# A nanobody against a DUF2442 protein from Aequorivita

The target was a DUF2442 domain-containing protein from an unclassified Aequorivita, possibly a single domain of it.

Target sequence: MTSKIISFEFIKDYEVRISFDDGQKFEIDLAKYLGKGFARELLDKKKFGELYIEPGGGLAWPNGYDICPVFLRNIVDKEKSELST

Starting nanobody: EVQLAESGGGLVEPGGSLRLSCAASGRIGNNYWLGWGRQAPGKQRELVATINFFGVTDYVDSVKGRFTISRDNAKNTVYLQMNSLKPEDTAVYYCNARRPVSRDGTEESWGQGTQVTVSS

Modelled complex:
Amino acid sequence: MTSKIISFEFIKDYEVRISFDDGQKFEIDLAKYLGKGFARELLDKKKFGELYIEPGGGLAWPNGYDICPVFLRNIVDKEKSELST
Amino acid sequence: EVQLAESGGGLVEPGGSLRLSCAASGRIGNNYWLGWGRQAPGKQRELVATINFFGVTDYVDSVKGRFTISRDNAKNTVYLQMNSLKPEDTAVYYCNARRPVSRDGTEESWGQGTQVTVSS
Repeated sequence: MTSKIISFEFIKDYEVRISFDDGQKFEIDLAKYLGKGFARELLDKKKFGELYIEPGGGLAWPNGYDICPVFLRNIVDKEKSELST
Repeated sequence: EVQLAESGGGLVEPGGSLRLSCAASGRIGNNYWLGWGRQAPGKQRELVATINFFGVTDYVDSVKGRFTISRDNAKNTVYLQMNSLKPEDTAVYYCNARRPVSRDGTEESWGQGTQVTVSS
């Protein structure tokens, strides 16, 4: 399984729908990851709305903050593993 | 791909109003900033108004208070209400869509344009 993000859509507030290169889609609230350091600038909807996908398939903003796609995929995979126990 | 289709241009007297519309097709997503640029004869094209998914707007000073940009996210349509039009607003108006694709790079698309002429 790859963990590259290939597209996303804004939903509302800080929620996005992300699509991985295997075709799976997930809705995620990014607010949890914007609460510290210079990521707090992204709580401004002008700056948050500048979200793009960097070449490695992660989420990034022009201010230099990024979120690794492997991190996001591991959250989802951990949730699936916990359900099967 | 994004395709942009403008409408609403025309001839209007000074002090008049026009409403431009632009439909974005292709359903590529909602992460584009939509906007309007214009190119007057002998001048370079300038972006005059933008709006993002969240409704955050930006205007150049020459149109502030006279032009209002709005957006219907469900239809991927952007509107420009132009009031108190002046002869210097005469230009071809182009719909614009843009999004960041890197720290310093932007993907941008323009429509074919609609003529706005403000003349007595």

The site took in target strand residues F8 to I11 and Y52, a helical stretch including K45 to E50, and nearby loops. Numbering ran sequentially along each chain, without an antibody scheme. Structures and binding changes alike came from a computational model's assessment of each variant, and none was measured.

## 1. F54L

The nanobody's F54, in CDR2, lay against target F10, K45, F48 and G49. With leucine there, predicted binding was weaker. L54 touched only target K12, and neighboring CDR2 contacts with K45 and I11 disappeared, although binder D58 gained a salt bridge to target K46. A branched side chain apparently could not replace a flat ring.

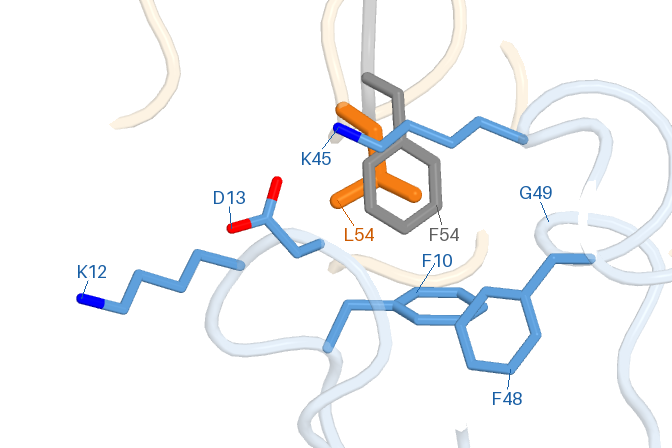
F54L beside target F10, K12, K45 and F48, with the old side chain gray, the new one orange and target residues blue. Only one of the repeated predictions is pictured each time, with dashes for its possible hydrogen bonds; some don't hold up in repeat predictions, and the text doesn't count them.

## 2. F54H

Histidine next replaced the same phenylalanine in the F10/F48 patch of the target. This was predicted to be neutral, and the parent sequence stayed. H54 retained target F10, K45 and F48, lost G49, and hydrogen-bonded to the backbone of D13; the D58 salt bridge also reappeared. Ring shape seemed to matter more than hydrophobicity alone.

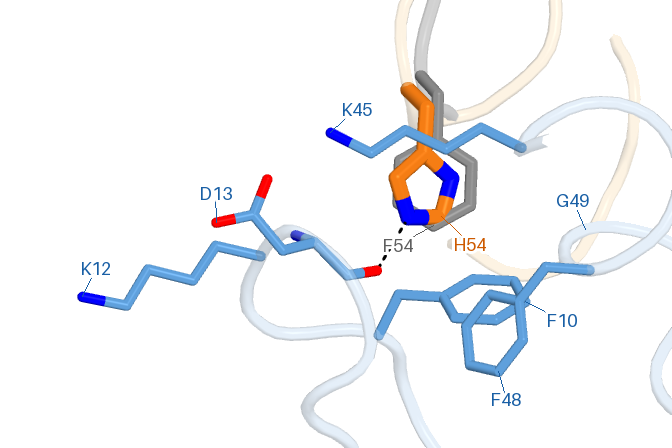
F54H among target F10, D13, K45 and F48.

## 3. W33P

In CDR1, W33 touched target K46 and E50 and hydrogen-bonded to the G49 backbone. Proline left predicted affinity essentially unchanged and was not kept. P33 made no stable contact, while binder N30 lost its contacts and N31 gained hydrogen bonds to the backbone of target F8 and F10. The tryptophan appeared dispensable, perhaps because CDR1 compensated.

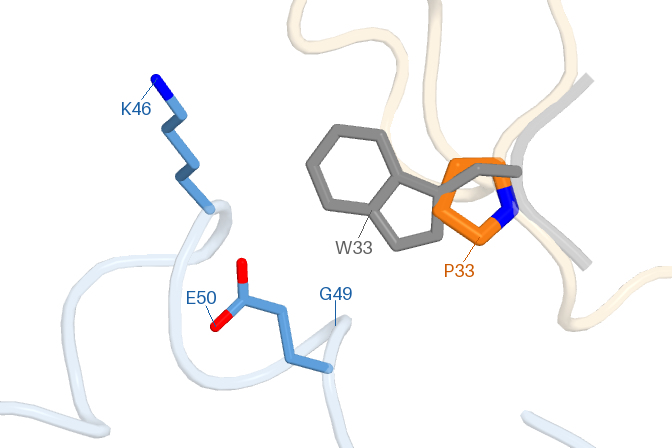
W33P near target K46, G49 and E50.

## 4. R103Y

R103, in CDR3, used its backbone to hydrogen-bond to target Y52. Predicted affinity increased with tyrosine, and this variant became the parent sequence. The backbone bond persisted, no contact was added, and binder W33 lost touch with target E50, so the contacts did not explain the gain.

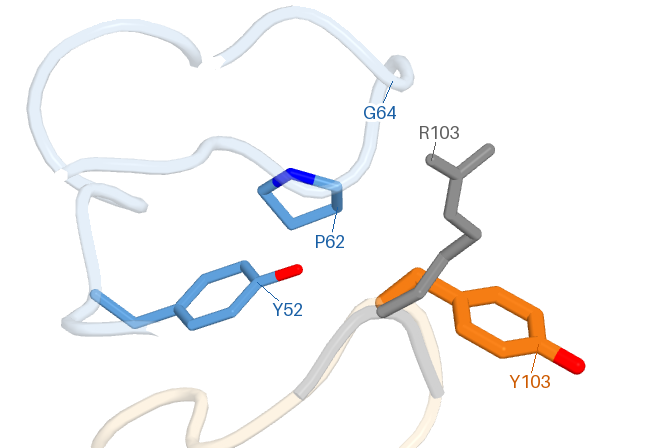
R103Y with target Y52, P62 and G64.

## 5. N30Y/N52K/S102G

Binder N30 rested on target E9 and F10 and bonded to the F10 backbone, N52 bonded to the target's K45 backbone, and S102 grazed target Y52. The combination was predicted to be strongly deleterious and was dropped. The model could not place the nanobody reliably. Losing two backbone-binding asparagines, or putting lysine near target K45 and K46, might have been responsible, but no mutation was isolated.

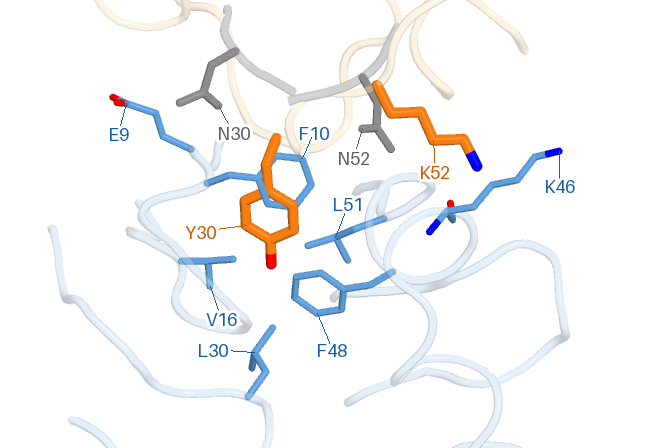
N30Y and N52K laid onto the parent's pose, with target E9, F10, K46 and F48.

## 6. N30K/S102M/Y103A

These mutations replaced N30, on target E9 and F10, together with S102 and Y103, both beside target Y52. Predicted binding was far weaker, so the parent sequence stood. Again no trustworthy pose emerged. This round and the previous one both changed positions 30 and 102, which cast suspicion on each without separating them.

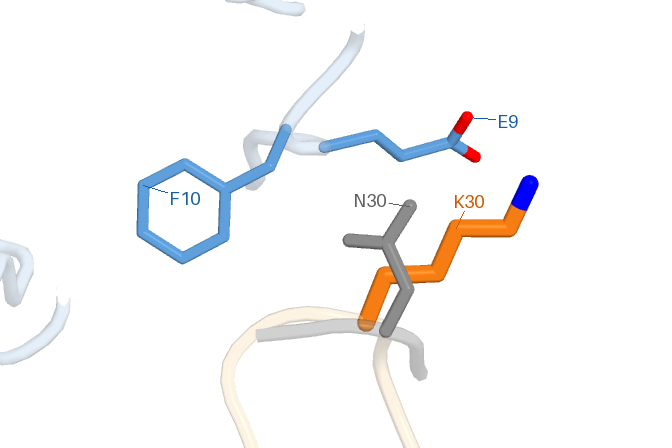
N30K beside target E9 and F10.

## 7. V56I

V56, in CDR2, sat against target K45 and K46. Adding one carbon decreased predicted affinity, and valine stayed. I56 touched the same two lysines, leaving no clear explanation in the contacts.

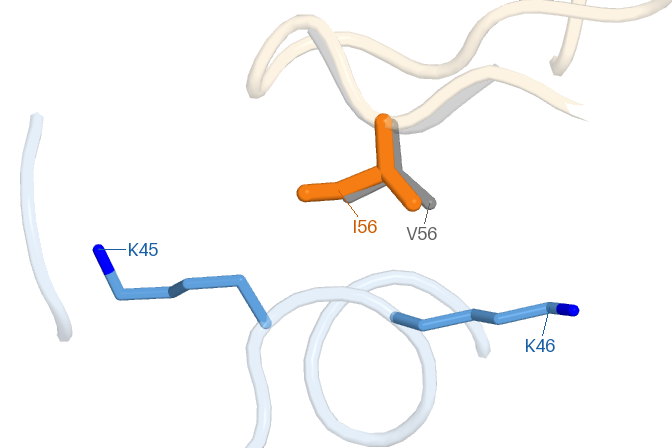
V56I against target K45 and K46.

## 8. I28Y

I28, in CDR1, had no lasting contact with the target. Tyrosine was predicted to be neutral and was not adopted. It made no stable contact either, suggesting that this position lay outside the interface.

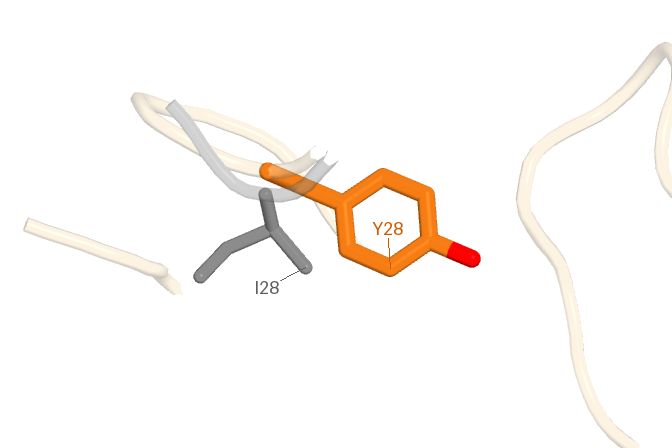
I28Y, with no target residue close enough to be drawn.

## 9. N31Q

The nanobody's N31 leaned on target F8 and F10. Predicted binding held steady with glutamine, and the parent sequence was retained. Q31 met both rings, so a longer amide seemed to fit without adding anything.

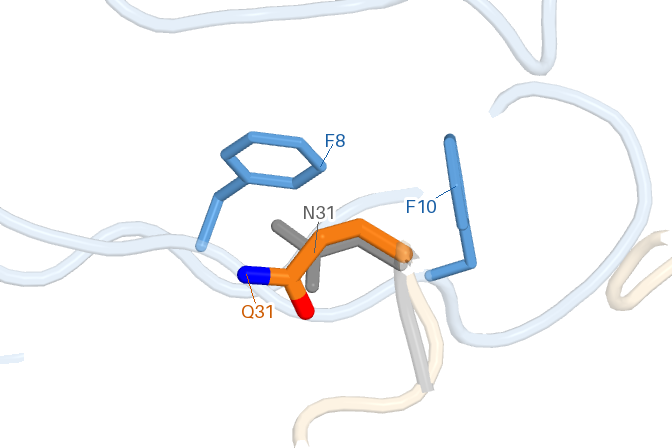
N31Q next to target F8 and F10.

## 10. F53W

F53, in CDR2, covered target F10 and I11. Tryptophan was predicted to be deleterious and was set aside. W53 kept both contacts and reached target K12, and binder D58 again paired with target K46. The larger ring may have fitted the strand less comfortably despite touching more of it.

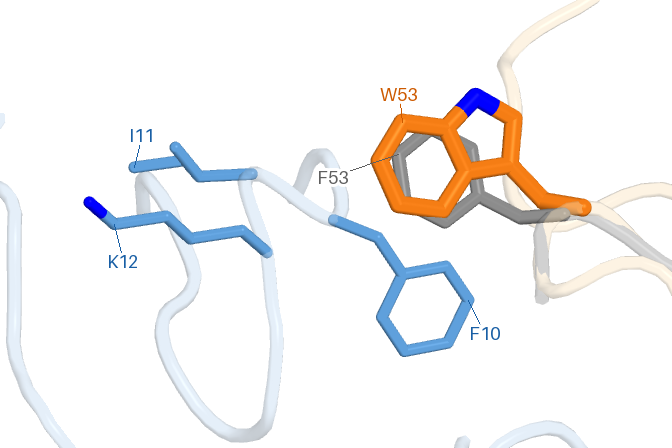
F53W over target F10, I11 and K12.

## 11. W33S/P100Y/Y103R

In the parent sequence, W33 touched target K46, P100 in CDR3 touched target E50 and Y52, and the Y103 backbone bonded to Y52. With all three replaced, predicted binding was stronger, and the variant became the new parent sequence.

S33 made no stable contact, but Y100 kept E50 and Y52 and extended to target P62. The restored R103 kept its Y52 bond, lay against P62 and hydrogen-bonded to that residue's backbone. Binder N31 also gained a bond to the target's F8 backbone. Aromatic rings often stack well on proline, so engaging P62 was a plausible reason, though no single mutation could take the credit.

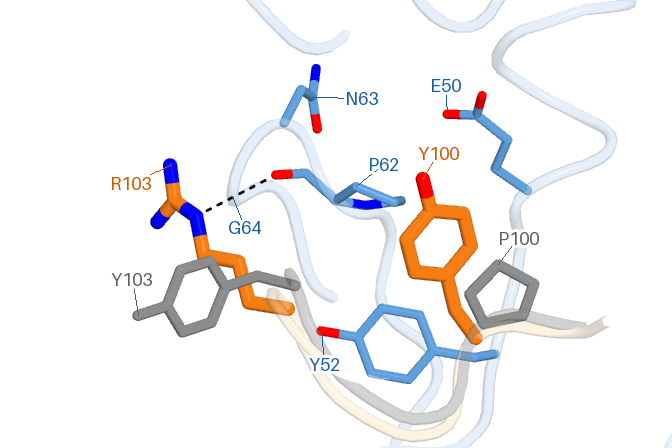
P100Y and Y103R with target E50, Y52 and P62.

## 12. S102T

Binder S102 only brushed target Y52. Threonine made no appreciable difference to predicted affinity, so serine remained. The contact stayed marginal, and the added methyl group probably had little to press against.

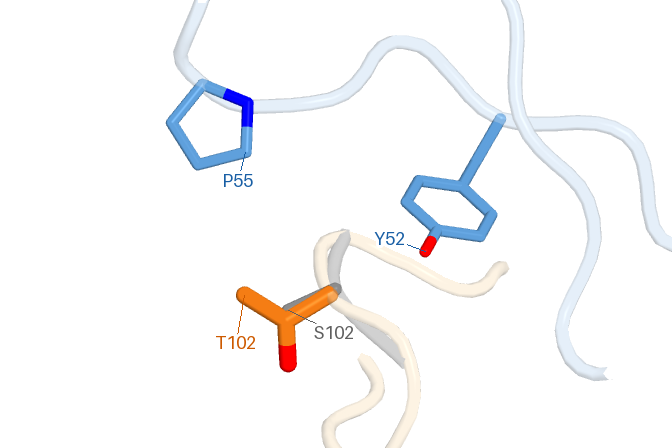
S102T near target Y52 and P55.

## 13. V56I

This mutation returned in the new parent sequence, where V56 still lay on target K45 and K46. This time it was predicted to be neutral, and again it was not kept. The contacts were unchanged, so the earlier penalty may have depended on the surrounding sequence or on variation between predictions.

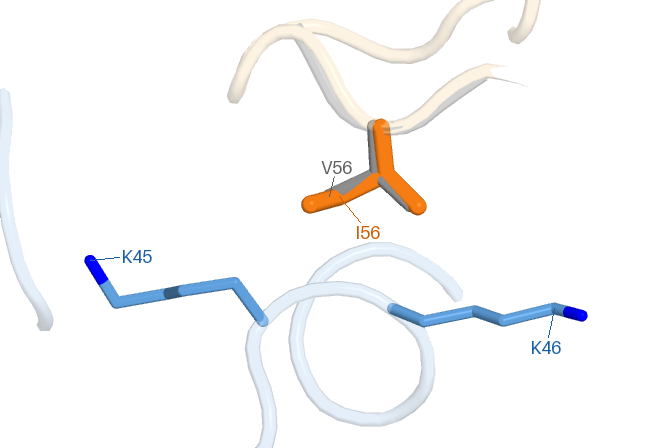
V56I alongside target K45 and K46.

## 14. V101K

V101, in CDR3, skimmed target Y52, I53 and P55. Predicted binding was comparable with lysine, and the parent sequence stayed. K101 lightly touched only Y52 and I53. Tolerance of a charge suggested a largely exposed position.

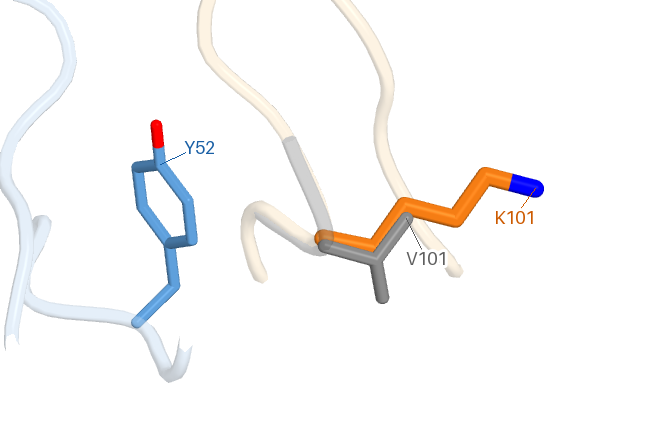
V101K near target Y52.

## 15. N31Q/V101I/S102G

Binder N31 now bonded to the target's F8 backbone as well as touching F8 and F10, while V101 and S102 sat loosely by target Y52. Predicted affinity decreased, and the mutations were discarded. Q31 kept both ring contacts but lost the hydrogen bond, I101 and G102 remained peripheral, and the D58 salt bridge returned. N31Q had been neutral when the parent lacked that bond, so its loss might have mattered here. A glycine loosening CDR3 was another possibility.

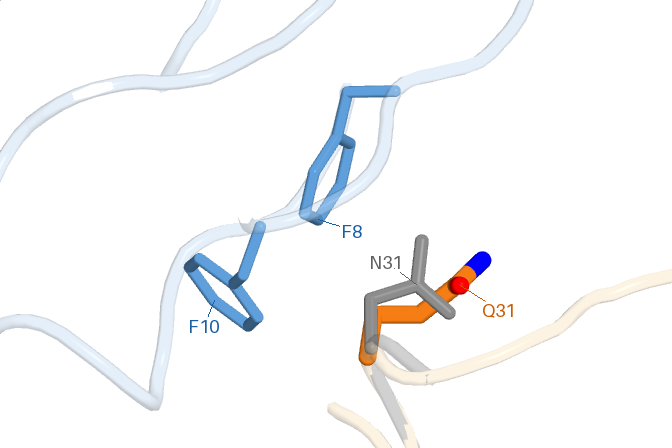
N31Q with target F8 and F10.

## 16. F54Y

Binder F54 still nestled against target F10, K45, F48 and G49. Adding a hydroxyl was predicted to be neutral, and phenylalanine stayed. Y54 preserved all four contacts and hydrogen-bonded to the target's D13 backbone. As with histidine, the ring seemed to suffice, and the new bond perhaps only replaced one to water.

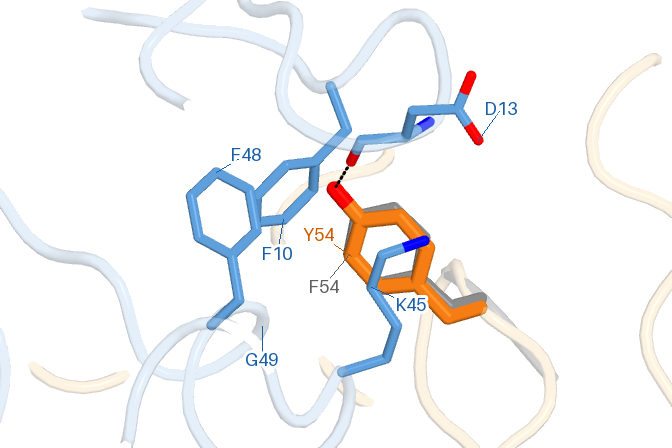
F54Y among target F10, D13, K45, F48 and G49.

## What the predictions favored

The best design came from round 11. It differed from the start only by W33S/P100Y, since position 103 had returned to arginine. Its predicted binding was far stronger than the starting nanobody's, and its interface was modelled with confidence.

Final sequence: EVQLAESGGGLVEPGGSLRLSCAASGRIGNNYSLGWGRQAPGKQRELVATINFFGVTDYVDSVKGRFTISRDNAKNTVYLQMNSLKPEDTAVYYCNARRYVSRDGTEESWGQGTQVTVSS

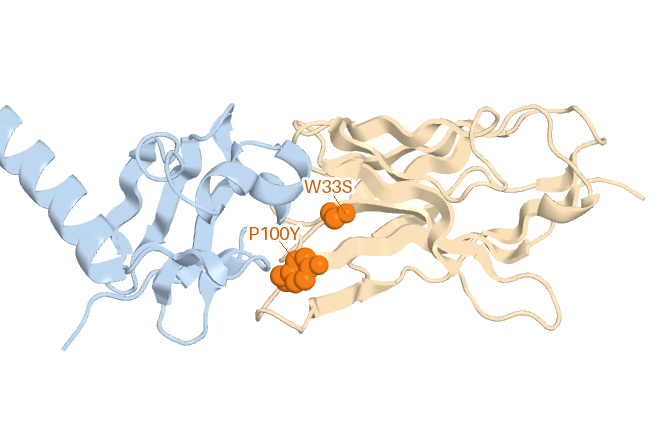
The final complex, with the target pale blue, the nanobody pale orange and side chains differing from the start as orange spheres.

The predictions favored an aromatic ring at binder position 54, against target F10 and F48, and phenylalanine over tryptophan at 53. Asparagines at 30, 31 and 52 bonded to the target's backbone and looked worth keeping, though the evidence came from combined mutations. Valine was the safer choice at 56. In CDR3, the best arrangement had Y100 and R103 together engaging target Y52 and P62, in a design with serine at 33. Positions 28, 33 and 101 tolerated the single substitutions tried, and 102 accepted threonine.

The predictions argued against leucine at 54, extra bulk at 53, and the combinations that replaced N30 and S102 together. They also gave no reason to pursue added polar contacts for their own sake, since neither the hydrogen bond to target D13 nor the salt bridge to target K46 came with stronger predicted binding.